# Editing a minibinder against cytochrome C biogenesis protein

The target is a cytochrome C biogenesis protein from Bacillota, possibly a single domain of it.

Target sequence: MMYLKVEVYIPEKDHHEMMNALNEAGLLGQGNYDYVFSATKVVGHWRPLPGADPTIGEVGEISREPELKIEFRIEQPQRQAVEAIIRANHPYEEPAINFIPLDISDGEQ

Starting binder sequence: DGAFRASKKYIASSADEYVESEDDRAYILRRLREVRSGDLDELYEIARELEERASETEESKRQIRILVFVVESAKRKSR

Structure prediction before any mutation:
């Protein structure tokens, strides 16, 4: 089984709804546990350029916003389900989502 | 809008993987091409029609139940 690490950035106030939806779909399970993910407090940085329609901030100004970096592991066939749920439950139109192939330990297979 | 696009892609990918009949697969893909942008109610109906046409293996049943749940959830959230 090929695994992917999911990384997604979201304001703290919005993350419970997203994580609950992922878990309800059965996507946060590991062995005899569910709701398995980690969350790291980060400060997001960006500057909207001309032509952007920013949800937060203004064109030409650097934005600095507290967010959570959410991390969890999925099986590769679950990739499309995860992206659909994240986009349905994320406040941003174009959230930052990464899918990273993993080499996991033999005991976890 | 992102939820609509992601749900549409998820349905298409599921049709390719779990619908064995070429005619049934073509029907689902045609329905997807005709959906108006943002119409998550129609995407949900298409997902249910995919469920009726998918192979009867246990893996297919499990994955299609997830698909239907996810599209329904996106439809509810769009209100």
């Amino acid at each position: 089984m090929m695994y992917l690490k999911v990384e997604v950035y979201i304001p703290e106030k919005d993350h419970h709804e997203m994580m609950n939806a992922l878990n309800e779909a059965g996507l946060l399970g590991q062995g005899n546990y569910d709701y398995v993910f980690s969350a790291t407090k980060v400060v997001g940085h960006w500057r909207p350029l001309p032509g952007a329609d920013p949800t937060i901030g203004e064109v030409g100004e650097i934005s600095r916003e507290p967010e959570l970096k959410i991390e969890f592991r999925i099986e590769q066939p679950q990739r499309q389900a995860v992206e659909a749920i994240i986009r349905a439950n994320h406040p941003y139109e174009e959230p930052a989502i990464n899918f990273i192939p993993l080499d996991i330990s033999d005991g976890e297979q | 809008d992102g939820a609509f696009r992601a749900s549409k892609k998820y349905i298409a990918s599921s049709a390719d993987e779990y619908v064995e009949s070429e005619d049934d697969r073509a029907y689902i893909l045609r329905r997807l091409r005709e959906v108006r942008s943002g119409d998550l109610d129609e995407l949900y109906e298409i997902a249910r029609e995919l469920e009726e046409r998918a192979s009867e293996t246990e893996e297919s049943k499990r994955q299609i139940r997830i698909l239907v749940f996810v599209v329904e959830s996106a439809k509810r959230k769009s209100r």

Nothing here is measured in an experiment: all structures and binding effects are computational predictions.

## Binder helix 1 and its surroundings

The first mutant carries the binder edits A6V and Y10E. Binding-wise, it is predicted to be severely impaired relative to the starting design. In the starting binder, both positions lie on helix 1, where A6 rests against target E83 and A84, and Y10 covers target Q80 and A81. The mutant cannot be placed reliably on the target, so its new contacts are unknown. Branched valine may crowd a close approach between helices, and glutamate replaces a broad ring with a charge, but either edit could be responsible. Neither is kept.

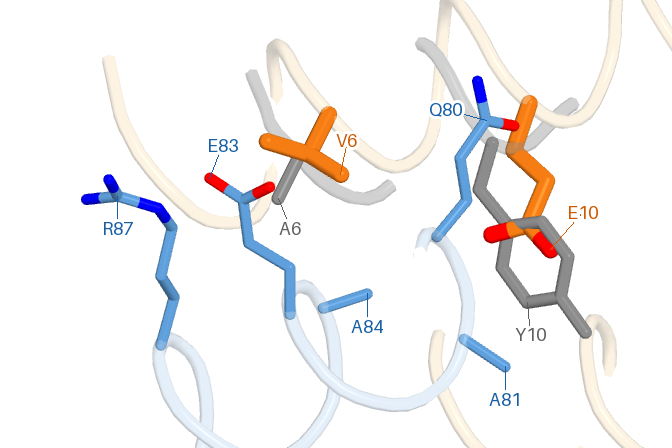
Binder edits A6V and Y10E, with old side chains in gray, new ones in orange, and target Q80, A81, E83, A84 and R87 in blue. Dashes in these pictures mark polar contacts in a single prediction; the text goes by what most predictions agree on, which may be fewer bonds.

Next come G2S and L40M. Predicted affinity following these edits turns out higher than that of the starting design. Binder G2, early in helix 1, only grazes target R87. S2 hydrogen-bonds to that arginine, lies against both it and target E93, and forms backbone-mediated hydrogen bonds with the glutamate. Binder position 40, in helix 3, has no lasting target contact as leucine or methionine. The small polar serine is thus the more visible explanation, although it is not tested alone. This mutant becomes the best design so far.

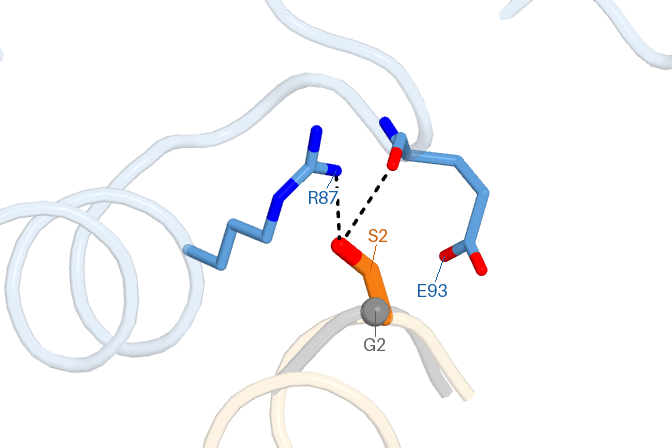
Binder edit G2S with target R87 and E93.

A mutant with A6S and Y10Q is compared with the best design so far, and its modelled binding is judged far worse. Before the edits, binder A6 sits against target A84 and R87, and binder Y10 against target Q80 and A81. Afterwards, no dependable bound arrangement emerges. Both edits bring polar groups toward target alanines, whose methyl side chains cannot replace hydrogen bonds to water, which may explain the loss. The edits are dropped.

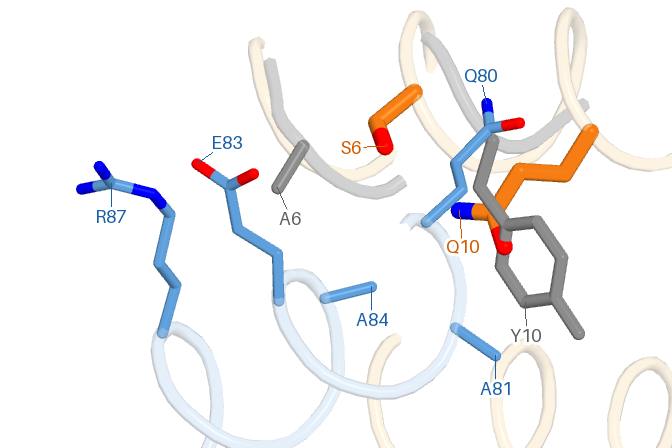
Binder edits Y10Q and A6S with target Q80, A81, E83, A84 and R87.

A6Q is paired with F69M, on binder helix 4. In binding terms, this mutant is expected to be greatly impaired. Binder A6 had met target A84 and R87, while the ring of binder F69 lay across target E24 and A25. The mutant's position is too uncertain to assign contacts. Glutamine may be too long for the alanine's space, and flexible methionine may be a poor substitute for a flat ring. Neither edit goes forward.

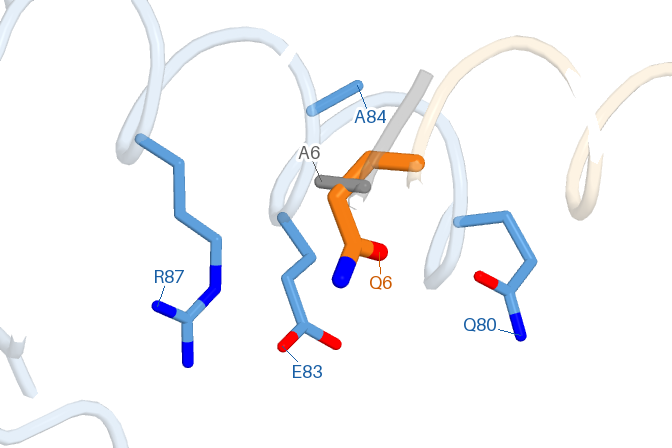
Binder edit A6Q with target Q80, E83, A84 and R87.

S2E and R5Q both alter the beginning of helix 1. Computed affinity following these edits turns out lower. Binder E2 forms a salt bridge with target R87, but gives up the serine's contacts with target E93 and brings a negative charge near target E94. Binder Q5 loses the salt bridge that R5 made with target E94. Elsewhere, binder R62 gains a salt bridge with target E75, while binder E59 approaches that same acid. With acidic neighbours around target R87, a neutral hydrogen-bonding partner may suit it better than glutamate, though the two edits are not separated. Both are discarded.

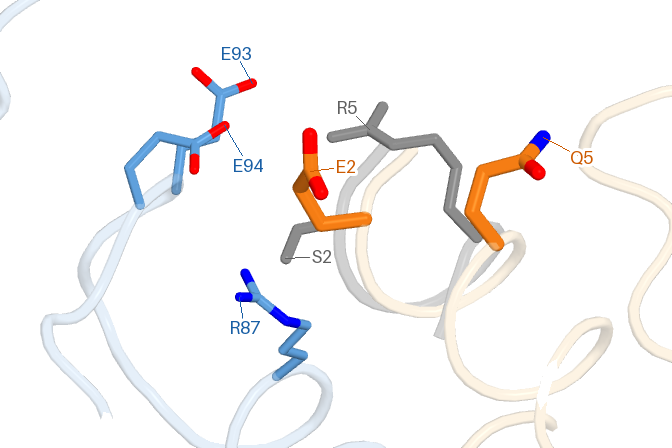
Binder edits S2E and R5Q with target R87, E93 and E94.

## The middle of binder helix 4

The mutant with R48L and I66L is set against the best design so far, and its predicted binding is far better. Binder I66 only brushes target A25 and A81, whereas L66 settles against target A81. Leucine is the same size as isoleucine but branches farther from the backbone, which may help it reach this small nonpolar side chain. Binder R5 also gains a salt bridge with target E93. Binder position 48, in helix 3, makes no sustained target contact before or after, though an indirect contribution remains possible. Both edits join G2S and L40M in the best design so far.

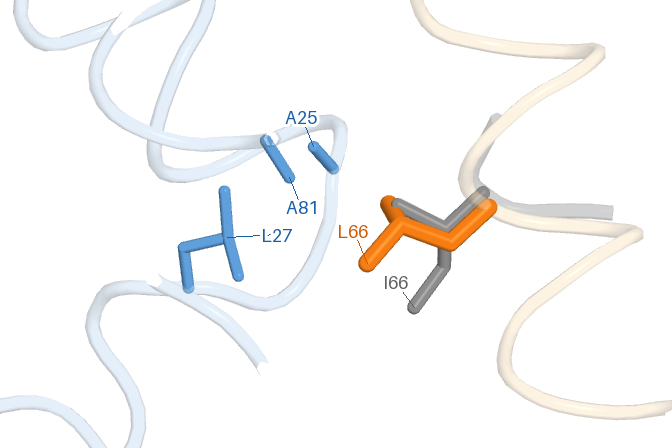
Binder edit I66L with target A25, L27 and A81.

F69Y and V70Y place neighbouring tyrosines on helix 4. Binding-wise, the mutant is modelled as severely impaired. Binder F69 had rested on target E24 and A25, and binder V70 on target I85, but the edited binder finds no convincing placement. Tyrosine is much bulkier than valine and adds a hydroxyl to phenylalanine, so crowding or burial of a polar group could be the cause. The binder keeps F69 and V70.

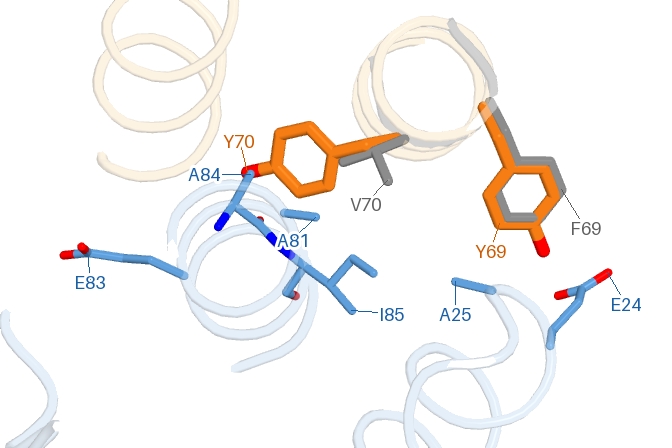
Binder edits V70Y and F69Y, laid onto the earlier design's pose, with target E24, A25, A81, E83, A84 and I85.

## Along binder helices 1 and 4

The next mutant combines A3D and A6S. Its expected affinity comes out much lower. Binder position 3 stays against target A88, but now offers a carboxylate to a methyl group. Binder S6 retains the alanine's contact with target R87 and loses the one with target A84. Binder R5 is no longer close to the like charge of target R87, yet that relief is evidently insufficient. A reasonable inference is that this alanine-rich target surface prefers small nonpolar partners. Both binder alanines stay.

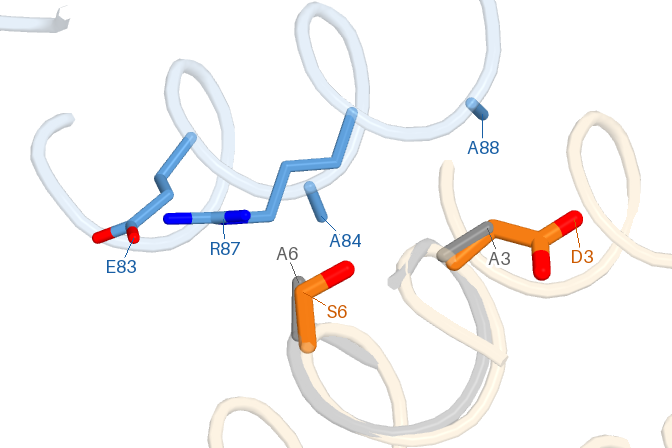
Binder edits A6S and A3D with target E83, A84, R87 and A88.

Y10E and K77D put an acid on each of the two helices. Against the best design so far, the mutant's computed binding is judged far worse. Binder Y10 had covered target Q80 and A81, while binder K77 formed a salt bridge with target E17 and a hydrogen bond to target N89. There is no trustworthy model of the new complex. Aspartate could repel target E17, and the tyrosine ring is lost at the same time. Neither edit is retained.

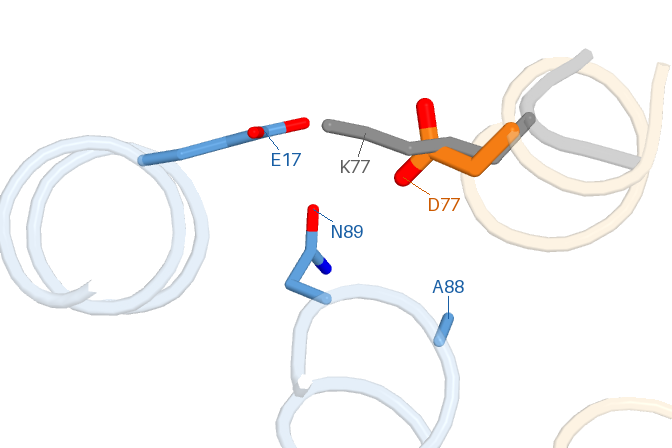
Binder edit K77D, laid onto the earlier design's pose, with target E17, A88 and N89.

With D1N and Y10A, binding is predicted to be greatly impaired. Binder D1, in the loop before helix 1, sits near the like charge of target E93, whereas N1 has no persistent target contact. Binder A10 still touches target Q80 but no longer reaches target A81. New contacts from binder Q63 to target P77 and from binder V70 to target A84 do not compensate. Since removing a repulsion would ordinarily help, the missing ring is the likelier cause. The mutant is set aside.

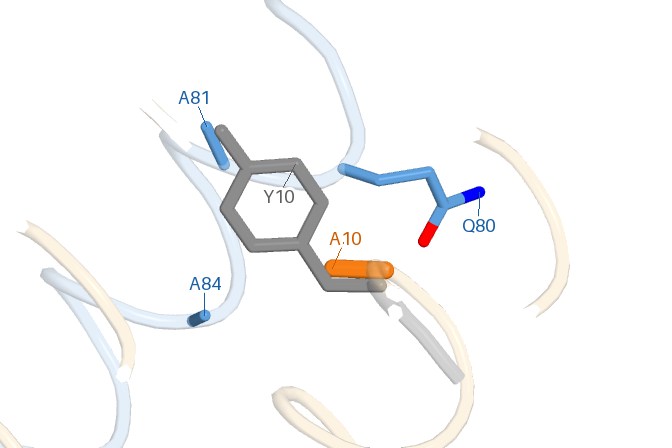
Binder edit Y10A with target Q80, A81 and A84.

## The binder's N-terminus and position 66

Following D1G and L66I, modelled affinity turns out much lower. Binder G1 removes the negative charge beside target E93 and hardly meets that residue. Binder I66 trades leucine's firm contact with target A81 for glancing ones with target A25 and A81. That looser fit is a plausible cause, although glycine may also make the terminus more mobile. The edits are not kept.

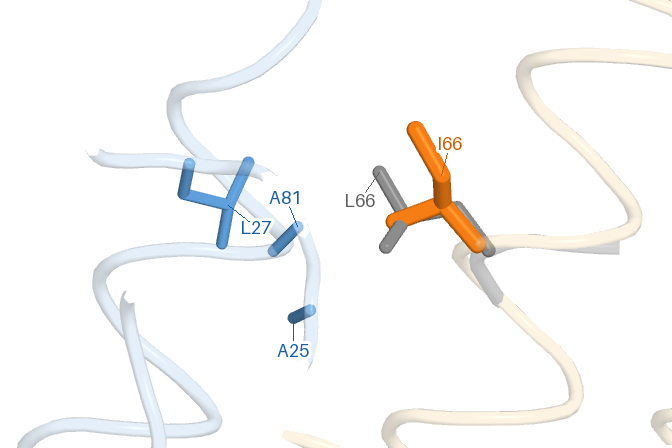
Binder edit L66I with target A25, L27 and A81.

The mutant with D1R and L66I is weighed against the same design, and its predicted binding is far worse. Despite its complementary charge, binder R1 only skims target E93, and binder R5 loses its salbridge partner there. Binder I66 again makes only marginal contact with target A25 and A81. Both L66I mutants retain binder L48 and differ only at position 1, which points toward the importance of L66 without fully isolating it. The binder keeps D1 and L66.

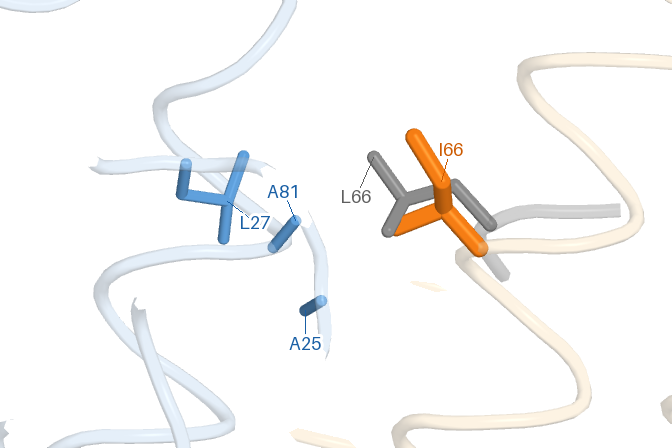
Target A25, L27 and A81 around binder edit L66I.

## The binder's aromatic residues and the outer turns of helix 4

Y10Q is combined with F69Y. Binding-wise, this mutant is computed to be heavily impaired. Binder Q10 touches target Q80 and A81, as the tyrosine did, while binder Y69 keeps the contact with target A25 and loses target E24. Binder Q63 gains contact with target P77, and binder K77 with target A88. These shifts alone do not explain so large a loss, though glutamine may reach the same neighbours without covering them as a ring does. Both edits are dropped.

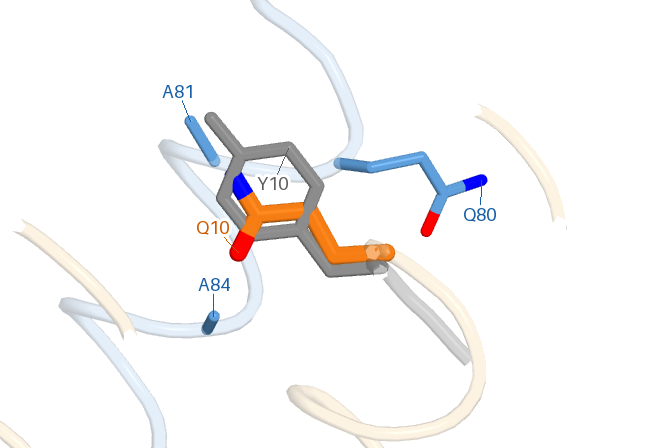
Binder edit Y10Q with target Q80, A81 and A84.

After R5N and S73Q, predicted affinity turns out higher. Binder S73 has no stable contact with the target. The longer Q73 lies against target A21 and hydrogen-bonds to its backbone and to target E24. Binder N5 disengages, giving up the arginine's salt bridges with target E93 and E94 along with its unfavorable proximity to target R87. The like-charge pairing of binder D1 and target E93 also disappears. Glutamine's reach and amide group offer a likely explanation, but reduced repulsion may contribute. Both edits enter the best design so far.

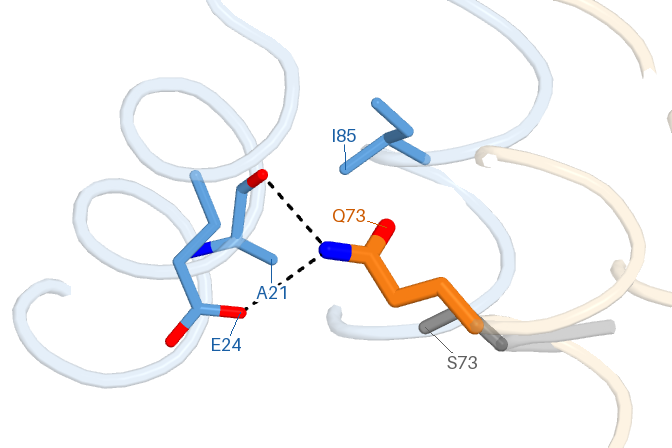
Binder edit S73Q with target A21, E24 and I85.

A mutant with Y10F and K77R is compared with this updated design, and its modelled binding is judged far worse. Binder F10 still covers target Q80 and A81. Binder R77 preserves the salt bridge with target E17 and adds packing and a hydrogen bond with target N89. Binder S2 also gains packing against target R87, and binder Q63 hydrogen-bonds to the backbone of target P77. The contacts do not account for the result. The tyrosine hydroxyl may matter, or arginine may carry an unseen cost. Neither edit is carried forward.

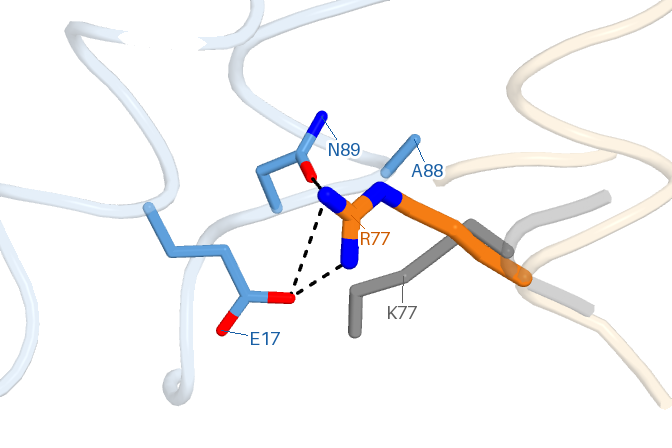
Binder edit K77R with target E17, A88 and N89.

With Q63F and K77N, binding is expected to be essentially unchanged. Binder Q63 scarcely reaches target P77, whereas F63 rests against it, a common pairing of aromatic ring and proline. Binder N77 exchanges the salt bridge with target E17 for a hydrogen bond to target N89. A gain may offset a loss, or both edits may matter little. The best design so far stays as it is.

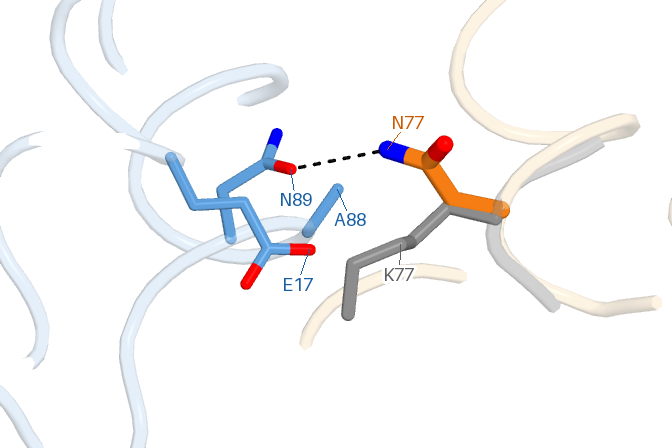
Binder edit K77N with target E17, A88 and N89.

## The whole interface

The best design overall carries G2S, R5N, L40M, R48L, I66L and S73Q. It is predicted to bind far better than the starting design, and its interface is modelled with confidence.

Final binder sequence: DSAFNASKKYIASSADEYVESEDDRAYILRRLREVRSGDMDELYEIALELEERASETEESKRQIRLLVFVVEQAKRKSR

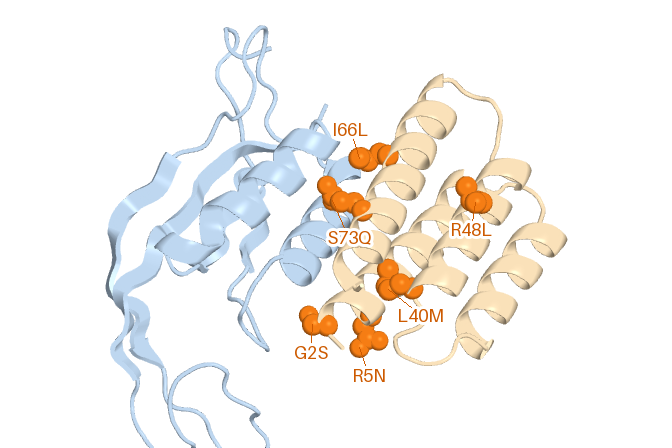
The final complex, with the target in pale blue, the binder in pale orange, and side chains that differ from the start as orange spheres.

The predictions favor a closely fitted, largely nonpolar face against the target's alanine-rich helices. On binder helix 1, that means small side chains at A3, against target A88, and A6, against target A84 and R87, with tyrosine at position 10 over target Q80 and A81. On helix 4, it means binder L66 against target L27 and A81, the ring of binder F69 over target E24 and A25, and compact binder V70 against target I85.

Around this face, the predictions favor polar side chains of suitable reach. Binder S2 hydrogen-bonds to target R87, and binder Q73 to target E24 and the backbone of target A21. Binder R62 and K77 form salt bridges with target E75 and E17, respectively. Some salt bridges appear dispensable: those of binder R5 can go when S73Q is added, as can that of binder K77 when N77 comes with Q63F.

Because the edits come in pairs, what to avoid is inferred from combinations. The predictions disfavor binders with larger or polar residues at position 6, acids at 2, 3 or 77, isoleucine at 66, methionine or tyrosine at 69, or tyrosine at 70. They also disfavor every mutant that replaces binder Y10, even the one with phenylalanine.